Trial by trial: a nanobody against a MoaD/ThiS family protein

The target is a MoaD/ThiS family protein from Aeromonas, and the binder is a nanobody. Residue numbers simply count along each chain as shown.

Target sequence: MNEINVSVSVPKAIGESSKITMFGTDSVFNIITNNTSSDVYERIFTNERKFNRFVLVYLNGERIKEPSTMLSNINNEIDIIIPMAGG

Starting nanobody: QVQLVESGGGVVQPGRSLRLSCAASGSLSSLNVIGWYRQAPGKQRELVASINLGVGLINYADSVKGRFTISRDNSKNTMYLQMNSLKPEDTAVYYCYANKLEGYTDGIRPIVQYWGQGTQVTVSS

Predicted starting complex, target first:
């Protein structure tokens, strides 16, 4: 079995970060929705399973645009950034 | 603690169906996510289907959408994976999975994961 480590860092204003060890790999979407509370992931994703337009998501320091992006490293950092942009 | 035991695997011809069951030793309703992963020979384990029990969000791998259906029966502490229109590519060991979101610890929420031992599904002519 291939274990990977994943951290999901969210701004404290929207919720709590998560840290998990998994067997195998998964998409960013599945990881976030299955390892954060609904209060958190409902702010990250639209009903169409896309990133909210006001949310920046980074995987290992690189901006990603598709929630279906698969993890590829043994250690993975998913960083959620919500800029304080006015309407 | 939750213990998960899978059943229902076997050898079937392409185009046929199987239903996997996963019996849990504890209540499913206390969990955050339940679901199924699979691992084919030489490949990494991948999500097949999951239910987020808080809001009922169901996730499927793209390769199984429209063919597989995840469900649960809380009165029996059992979840199911109905696998229709099976293809050789579905051949894998299927694992029952659950997790639980634990209490707060210094800004990090602990995640407890539970895995079954797996059941083999082989689709071949």
């Amino acid at each position: 079995m291939n274990e990977i480590n994943v951290s999901v860092s969210v701004p404290k204003a929207i919720g709590e970060s998560s840290k998990i060890t998994m067997f195998g790999t998964d998409s960013v979407f599945n990881i976030i929705t299955n390892n954060t509370s609904s209060d958190v992931y409902e702010r990250i994703f639209t009903n169409e399973r896309k990133f909210n337009r006001f949310v920046l998501v980074y995987l290992n320091g690189e901006r990603i645009k598709e929630p279906s992006t698969m993890l590829s490293n043994i250690n993975n950092e998913i960083d959620i950034i919500i800029p304080m942009a006015g309407g | 603690q939750v213990q998960l035991v899978e059943s229902g695997g076997g050898v079937v011809q392409p185009g046929r169906s199987l239903r996997l069951s996963c019996a849990a030793s504890g209540s499913l309703s206390s969990l955050n996510v339940i679901g199924w992963y699979r691992q084919a020979p030489g490949k990494q384990r991948e999500l097949v289907a999951s239910i987020n029990l808080g809001v009922g969000l169901i996730n499927y791998a793209d390769s199984v959408k429209g063919r597989f259906t995840i469900s649960r029966d809380n009165s029996k502490n059992t979840m199911y994976l109905q696998m229709n229109s099976l293809k050789p590519e579905d051949t894998a060991v299927y694992y029952c999975y659950a997790n639980k979101l634990e209490g707060y610890t210094d800004g990090i929420r602990p995640i407890v994961q539970y895995w079954g031992q797996g059941t083999q599904v082989t689709v071949s002519s």

Nobody has made or tested any of these nanobodies: the structures and the binding outcomes below are all computed predictions.

Trial 1. What happens if the starting nanobody, the first parent sequence, takes N52R and L57I together, both in the second binding loop, CDR2?

Prediction: the double variant is expected to bind more weakly, so the parent sequence stays as it was. N52R swaps a short polar side chain for a long, positively charged one, while L57I only reshapes a greasy one. Neither the parent nor the variant has a modelled pose that can be trusted, so no contact explains the drop, and the two changes can't be told apart.

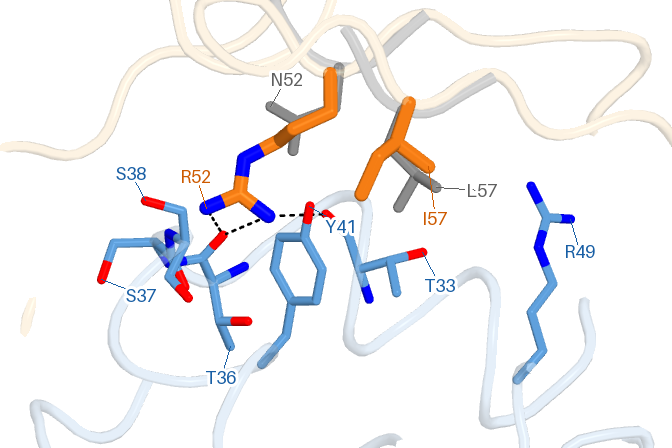
N52R and L57I in close-up, with the old side chains gray, the new ones orange and target residues including T33, T36, Y41 and R49 blue. Only one of the repeated predictions is pictured each time, with dashes for its possible hydrogen bonds; the description keeps to bonds found in a majority of the models.

Trial 2. What does N32R do by itself, in the first binding loop, CDR1?

Prediction: binding is modelled as weaker, and N32 is kept. The change again trades a small, neutral, polar side chain for a long, charged one. With no dependable pose before or after, the cause stays open.

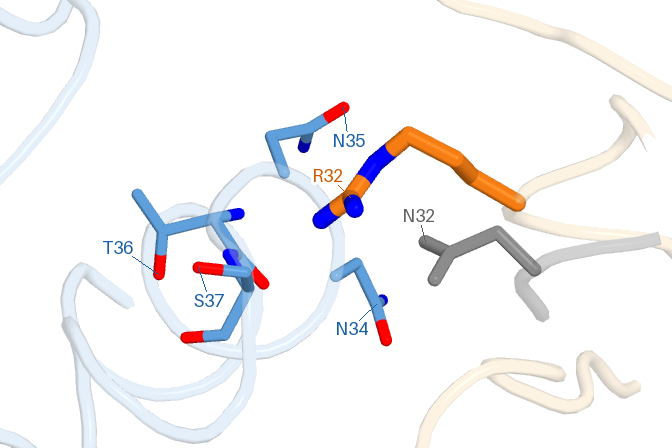
N32R in close-up, with target residues N34, N35, T36 and S37.

Trial 3. How does the parent sequence respond to S50H in CDR2 combined with I111W in the third loop, CDR3?

Prediction: this pair, too, is predicted to bind more weakly, and neither change is carried forward. Both new side chains are larger and aromatic, so crowding is possible. That is only a guess, because the positions of both residues against the target remain uncertain.

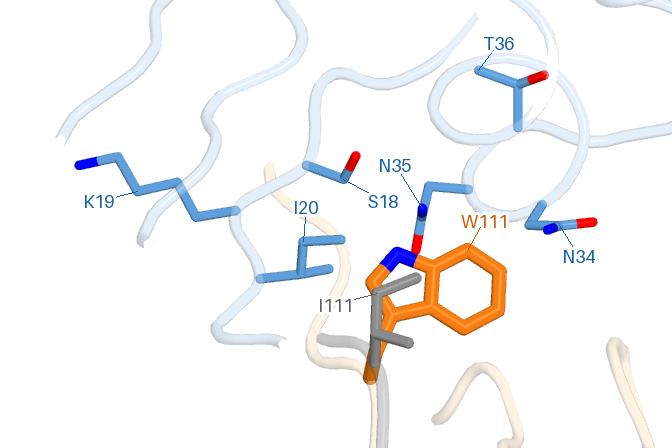
I111W in close-up, with target residues including S18, I20, N34 and N35.

Trial 4. What if N32R in CDR1 is joined by N99K in CDR3?

Prediction: the variant is computed to bind more weakly than the parent sequence, which is retained. Two neutral asparagines become two positive charges. Whether those charges meet anything unfavorable on the target can't be read from the models, which give no reliable placement.

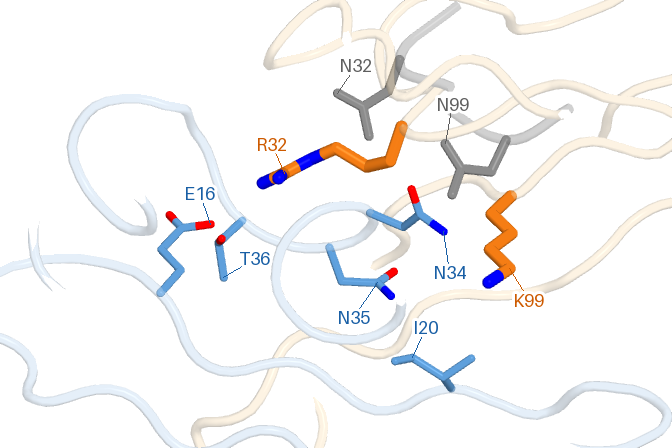
N32R and N99K in close-up, with target residues including E16, N34, N35 and T36.

Trial 5. What does I111S do in CDR3, where a greasy side chain gives way to a small polar one?

Prediction: the variant is expected to bind more tightly, and S111 joins the parent sequence. The parent had no trustworthy pose, but the new model does. In it, S111 hydrogen-bonds to the target's N35 and rests against it, while its backbone pairs with the backbone of K19 on a target strand. A small polar residue probably suits the polar N35, though the missing earlier pose rules out a direct comparison.

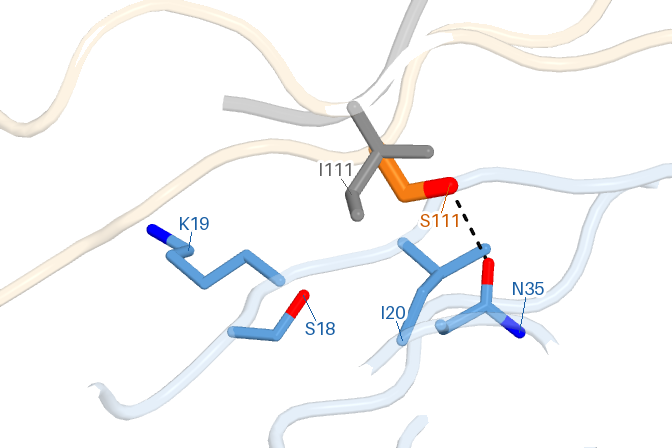
I111S in close-up, with target residues S18, K19, I20 and N35.

Trial 6. With S111 now in the parent sequence, what does N32R do?

Prediction: binding is modelled as far weaker, and N32 stays. In the parent, the N32 side chain hydrogen-bonds to the backbone of N34 on a target helix. With R32 the confident placement is gone. Arginine is much longer than asparagine, so it may not fit the same spot.

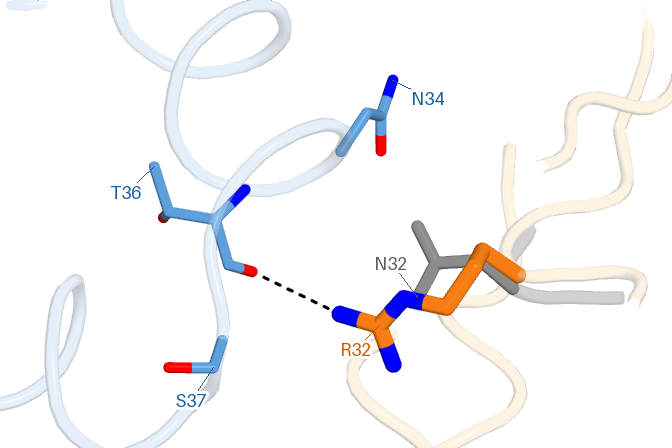
N32R in close-up, with target residues N34, T36 and S37.

Trial 7. What if N32R comes with two partners, G56D in CDR2 and N99L in CDR3?

Prediction: the triple variant is predicted to bind more tightly, and all three changes are carried forward. The nanobody shifts on the target. The R32 side chain now hydrogen-bonds to the backbone of T33 and T36, replacing N32's bond to N34. N99 gives up hydrogen bonds to N34 and N35, and L99 only grazes N34. D56, like G56, has no lasting contact. Elsewhere, N52 gains a hydrogen bond to N34 and V55 settles against S38 and Y41, while Y37, Q44 and L47 each lose a contact. Since N32R alone did badly on this same parent, it seems to need one or both partners; which one is unresolved.

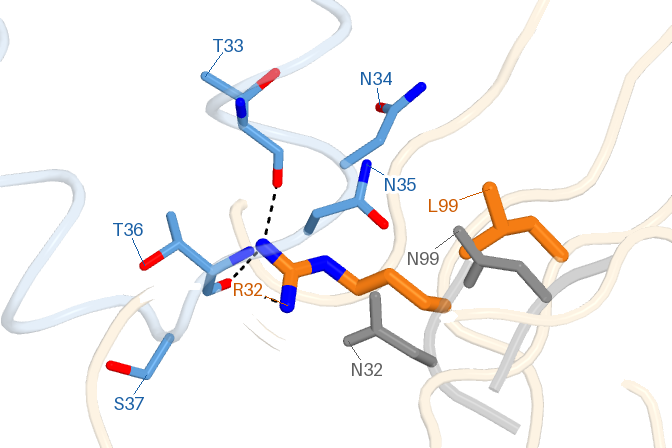
N32R and N99L in close-up, with target residues including T33, N34, N35 and T36.

Trial 8. What does D106G do in CDR3, removing a negative charge?

Prediction: binding is expected to stay about the same, and D106 is kept. Residue 106 pairs with the target's E16 through its backbone, and that link survives the change. The swap also removes a negative charge lying near the target's D39, but Q113 loses its hydrogen bond to the backbone of F23. The gain and the loss may roughly cancel.

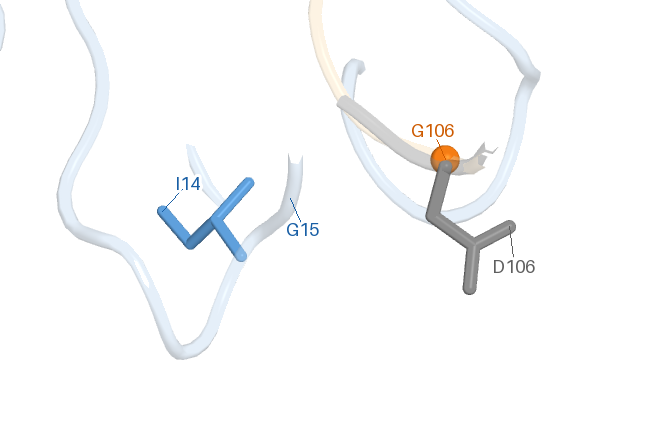
D106G in close-up, with target residues I14 and G15.

Trial 9. What happens with R32T in CDR1 and V55F in CDR2?

Prediction: the pair is computed to bind far more weakly, so R32 and V55 remain. R32 had been hydrogen-bonding to the backbone of T33 and T36, and V55 had been nestled against S38 and Y41. Threonine is too short to reach as far as arginine, and phenylalanine is much bulkier than valine. Either could contribute, but the variant's pose is unreliable and the two effects are not separated.

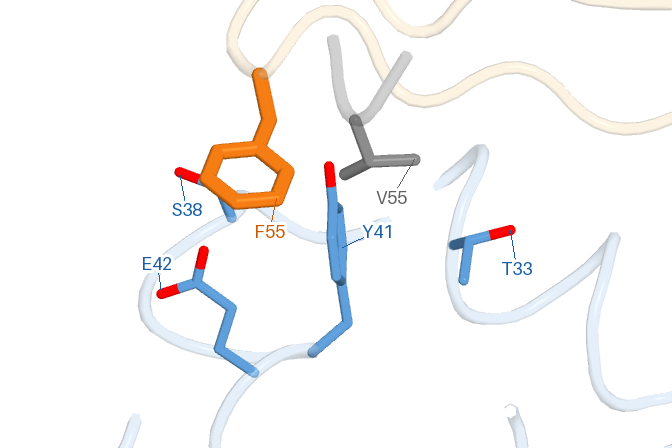
V55F in close-up, with target residues T33, S38, Y41 and E42.

Trial 10. How are N52P and L57R, both in CDR2, tolerated?

Prediction: the outcome is far weaker modelled binding, and neither change is kept. The N52 side chain had hydrogen bonds to N34 and to the backbone of T33, which proline's side chain can't form. L57 had been lying against F29 and Y41, where a charged arginine is probably a poorer match. The blame can't be divided between them.

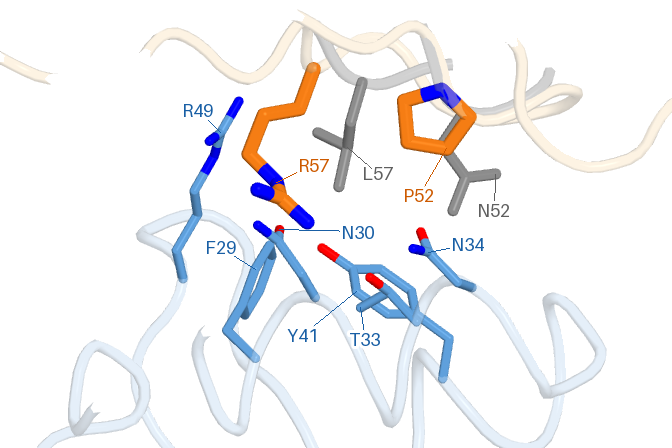
N52P and L57R, with the variant laid onto the earlier design's pose, near target residues including F29, T33, N34 and Y41.

Trial 11. What does S111L do, with a larger greasy side chain in place of serine?

Prediction: S111L is predicted to bind far more weakly, and S111 stays. Leucine can't make the hydrogen bond that serine had with N35. One lost bond seems a thin explanation for so large a drop, and the variant has no dependable pose to supply a better one.

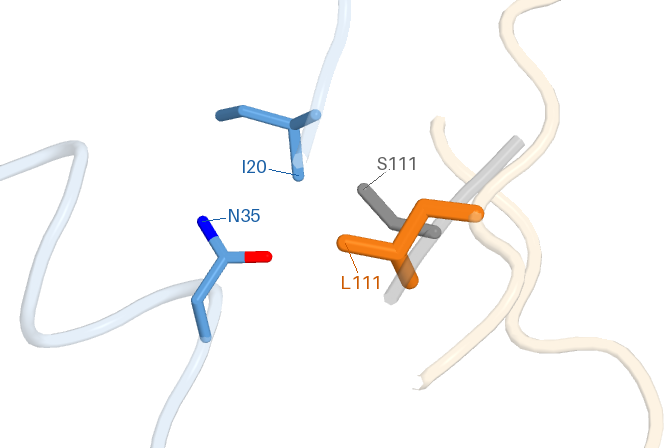
S111L in close-up, with target residues I20 and N35.

Trial 12. What if N52D in CDR2 is combined with L101F and R109Y in CDR3?

Prediction: the triple variant is expected to bind far more weakly, leaving the parent sequence unchanged. It disturbs three contact points at once: N52's hydrogen bonds to T33 and N34, L101's packing against N35, and R109's backbone pairing with N35. N52D and R109Y also shift the binder's charge toward negative, which may not suit a site that includes E16. No single change can be blamed.

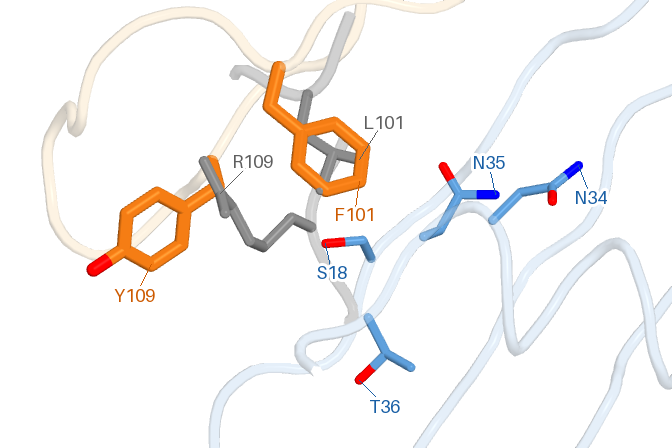
L101F and R109Y, with the variant laid onto the earlier design's pose, near target residues S18, N34, N35 and T36.

Trial 13. What do I108H and Q113Y do together in CDR3?

Prediction: binding is computed to be far weaker, and both original residues stay. I108 had been packed against V8, V10, S17 and S18, with its backbone paired to E16. Q113 had been touching M22 and hydrogen-bonding to the backbone of F23. Histidine is more polar than isoleucine, so it is probably less at home beside the two valines, but Q113Y may matter just as much.

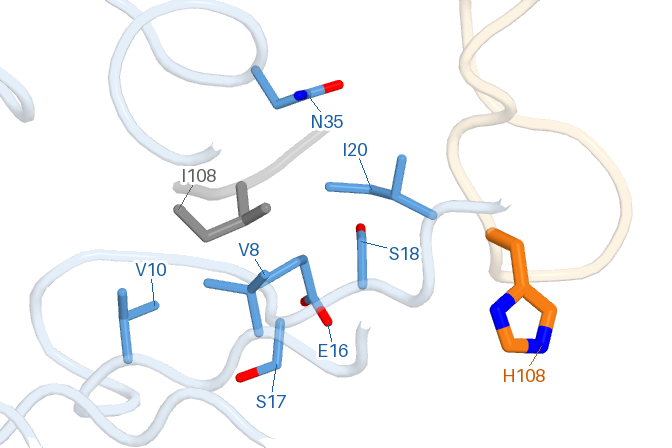
I108H, with the variant laid onto the earlier design's pose, near target residues including V8, V10, E16 and S18.

Trial 14. What about V33P in CDR1 with G107L and R109H in CDR3?

Prediction: this trio is modelled as binding far more weakly, and it is dropped. Before the changes, V33 touched N34, the backbone of G107 hydrogen-bonded to T36, and the backbone of R109 paired with N35. Leucine adds bulk where glycine had no side chain, which may upset the loop, yet the other two changes could be equally costly.

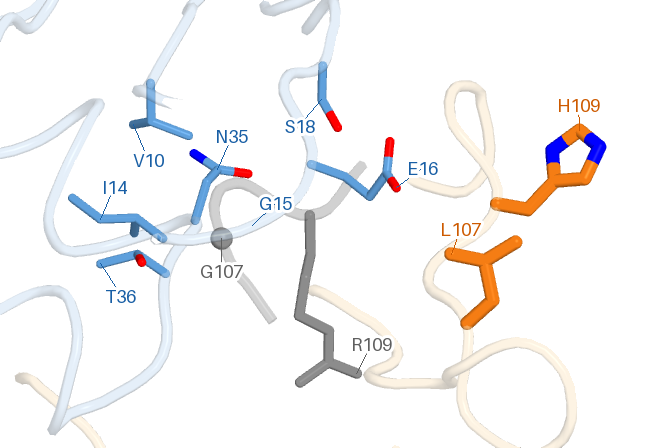
G107L and R109H, with the variant laid onto the earlier design's pose, near target residues including E16, S18, N35 and T36.

Trial 15. What happens with N59L in CDR2 and G107N in CDR3?

Prediction: the variant is predicted to bind far more weakly, so N59 and G107 are retained. The N59 side chain had hydrogen bonds to N30 and R49, and leucine can't replace them. At 107, a side chain again appears where there was none. Either loss might be enough, and the trial doesn't say which matters more.

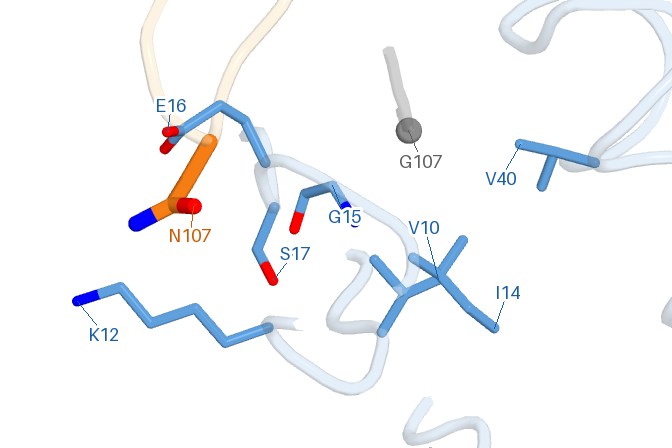
G107N, with the variant laid onto the earlier design's pose, near target residues including G15, E16, S17 and V40.

Trial 16. What do G103S and T105D do together in CDR3?

Prediction: the pair is expected to bind more tightly, and both changes are carried forward. Neither new residue keeps a lasting contact with the target, and T105 had only been touching E16. The pose shifts instead: N52 gains a hydrogen bond to T33, the backbone of G54 gains one to Y41, and V55 moves from S38 to T33. In exchange, R45 leaves M1 and N59 loses its bond to N30. Aspartate would be repelled by the negative E16, which may be why it sits apart, but the contacts don't clearly explain the gain.

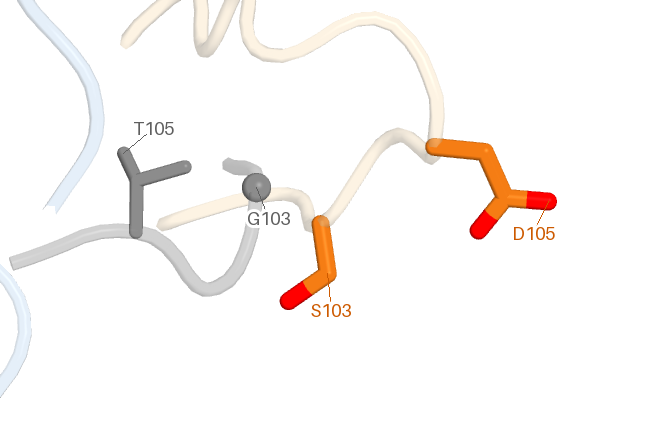
G103S and T105D, with the old binder laid onto the new pose; no target residue is close enough to be drawn.

Trial 17. What if CDR3 takes D105T and S111I, putting the starting residues back at both positions?

Prediction: the variant is computed to bind more tightly, and both changes join the parent sequence. Residue 105 has no steady contact either way. S111 gives up its hydrogen bond to N35, while I111 packs against S18, I20 and N35, and Q113 now reaches I20. L99 loses its touch on N34. Isoleucine probably gains by covering the greasy I20, though D105T was changed alongside it.

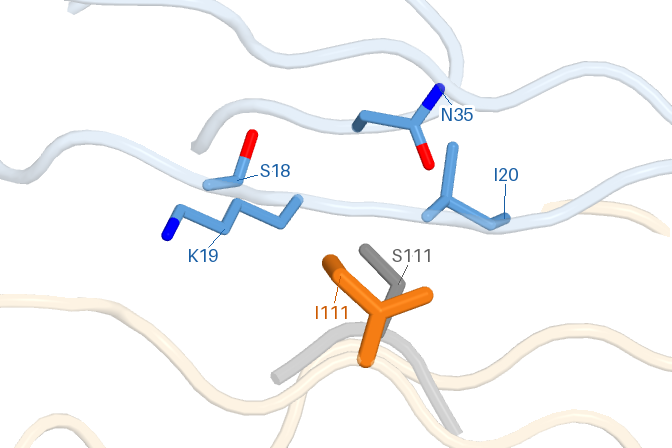
S111I in close-up, with target residues S18, K19, I20 and N35.

Trial 18. What does L99V do in CDR3, shortening a greasy side chain slightly?

Prediction: L99V is predicted to bind far more weakly, and L99 is kept. L99 only brushes I20, N34 and N35, and V99 still brushes the last two. Farther off, R109 loses its salt bridge with E16 and Q113 its contact with I20. Valine's shorter reach may loosen the loop, but the local contacts alone don't account for so large a fall.

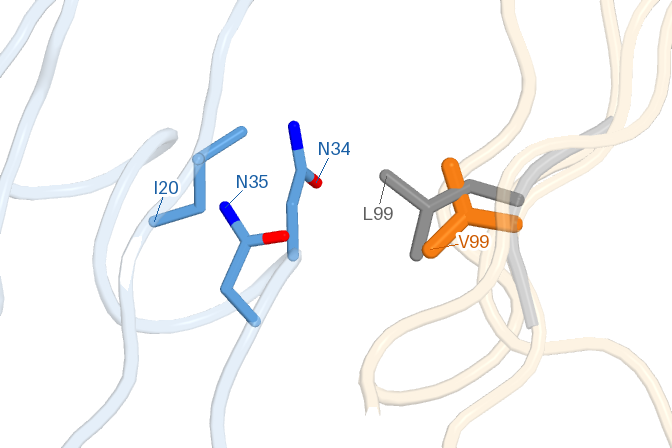
L99V in close-up, with target residues I20, N34 and N35.

The best design overall is the one from trial 17, computed to bind far more tightly than the starting nanobody. It differs from the start at only four positions: N32R, G56D, N99L and G103S.

Final nanobody: QVQLVESGGGVVQPGRSLRLSCAASGSLSSLRVIGWYRQAPGKQRELVASINLGVDLINYADSVKGRFTISRDNSKNTMYLQMNSLKPEDTAVYYCYALKLESYTDGIRPIVQYWGQGTQVTVSS

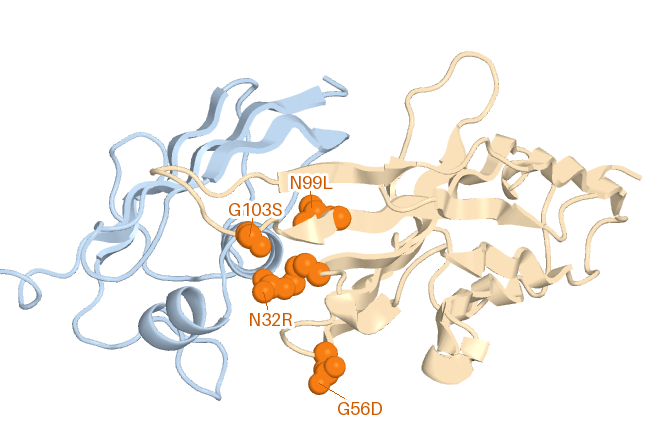
The whole final complex, with the target pale blue, the binder pale orange and the side chains that differ from the start shown as orange spheres.

What does this target want from a binder? The predictions favor a polar grip on the stretch from T33 to T36. The binder's R32 reaches the backbone there and N52 bonds to T33 and N34. R32 helped only in company, and every replacement of N52 was tried alongside another change, so both lessons carry some doubt.

Beside that grip, the predictions favor modest greasy side chains: V55 against T33 and Y41, L57 against F29, and L101 against N35 and T36. Bulk at 55 or charge at 57 looks risky, though neither was tested alone. L99 is worth keeping, since even valine was costly there.

Along the strand, I111 and Q113 cover I20, and R109 pairs its positive charge with E16. Position 111 depends on its surroundings: serine helped early, isoleucine later, and leucine alone did badly. G107 is best left as glycine, as both replacements came in losing combinations. Position 106 looks more forgiving.

The broader advice is to judge a change in its context. The same arginine at 32 failed alone and succeeded with partners, and the predictions favor retesting a residue once its neighbors have changed.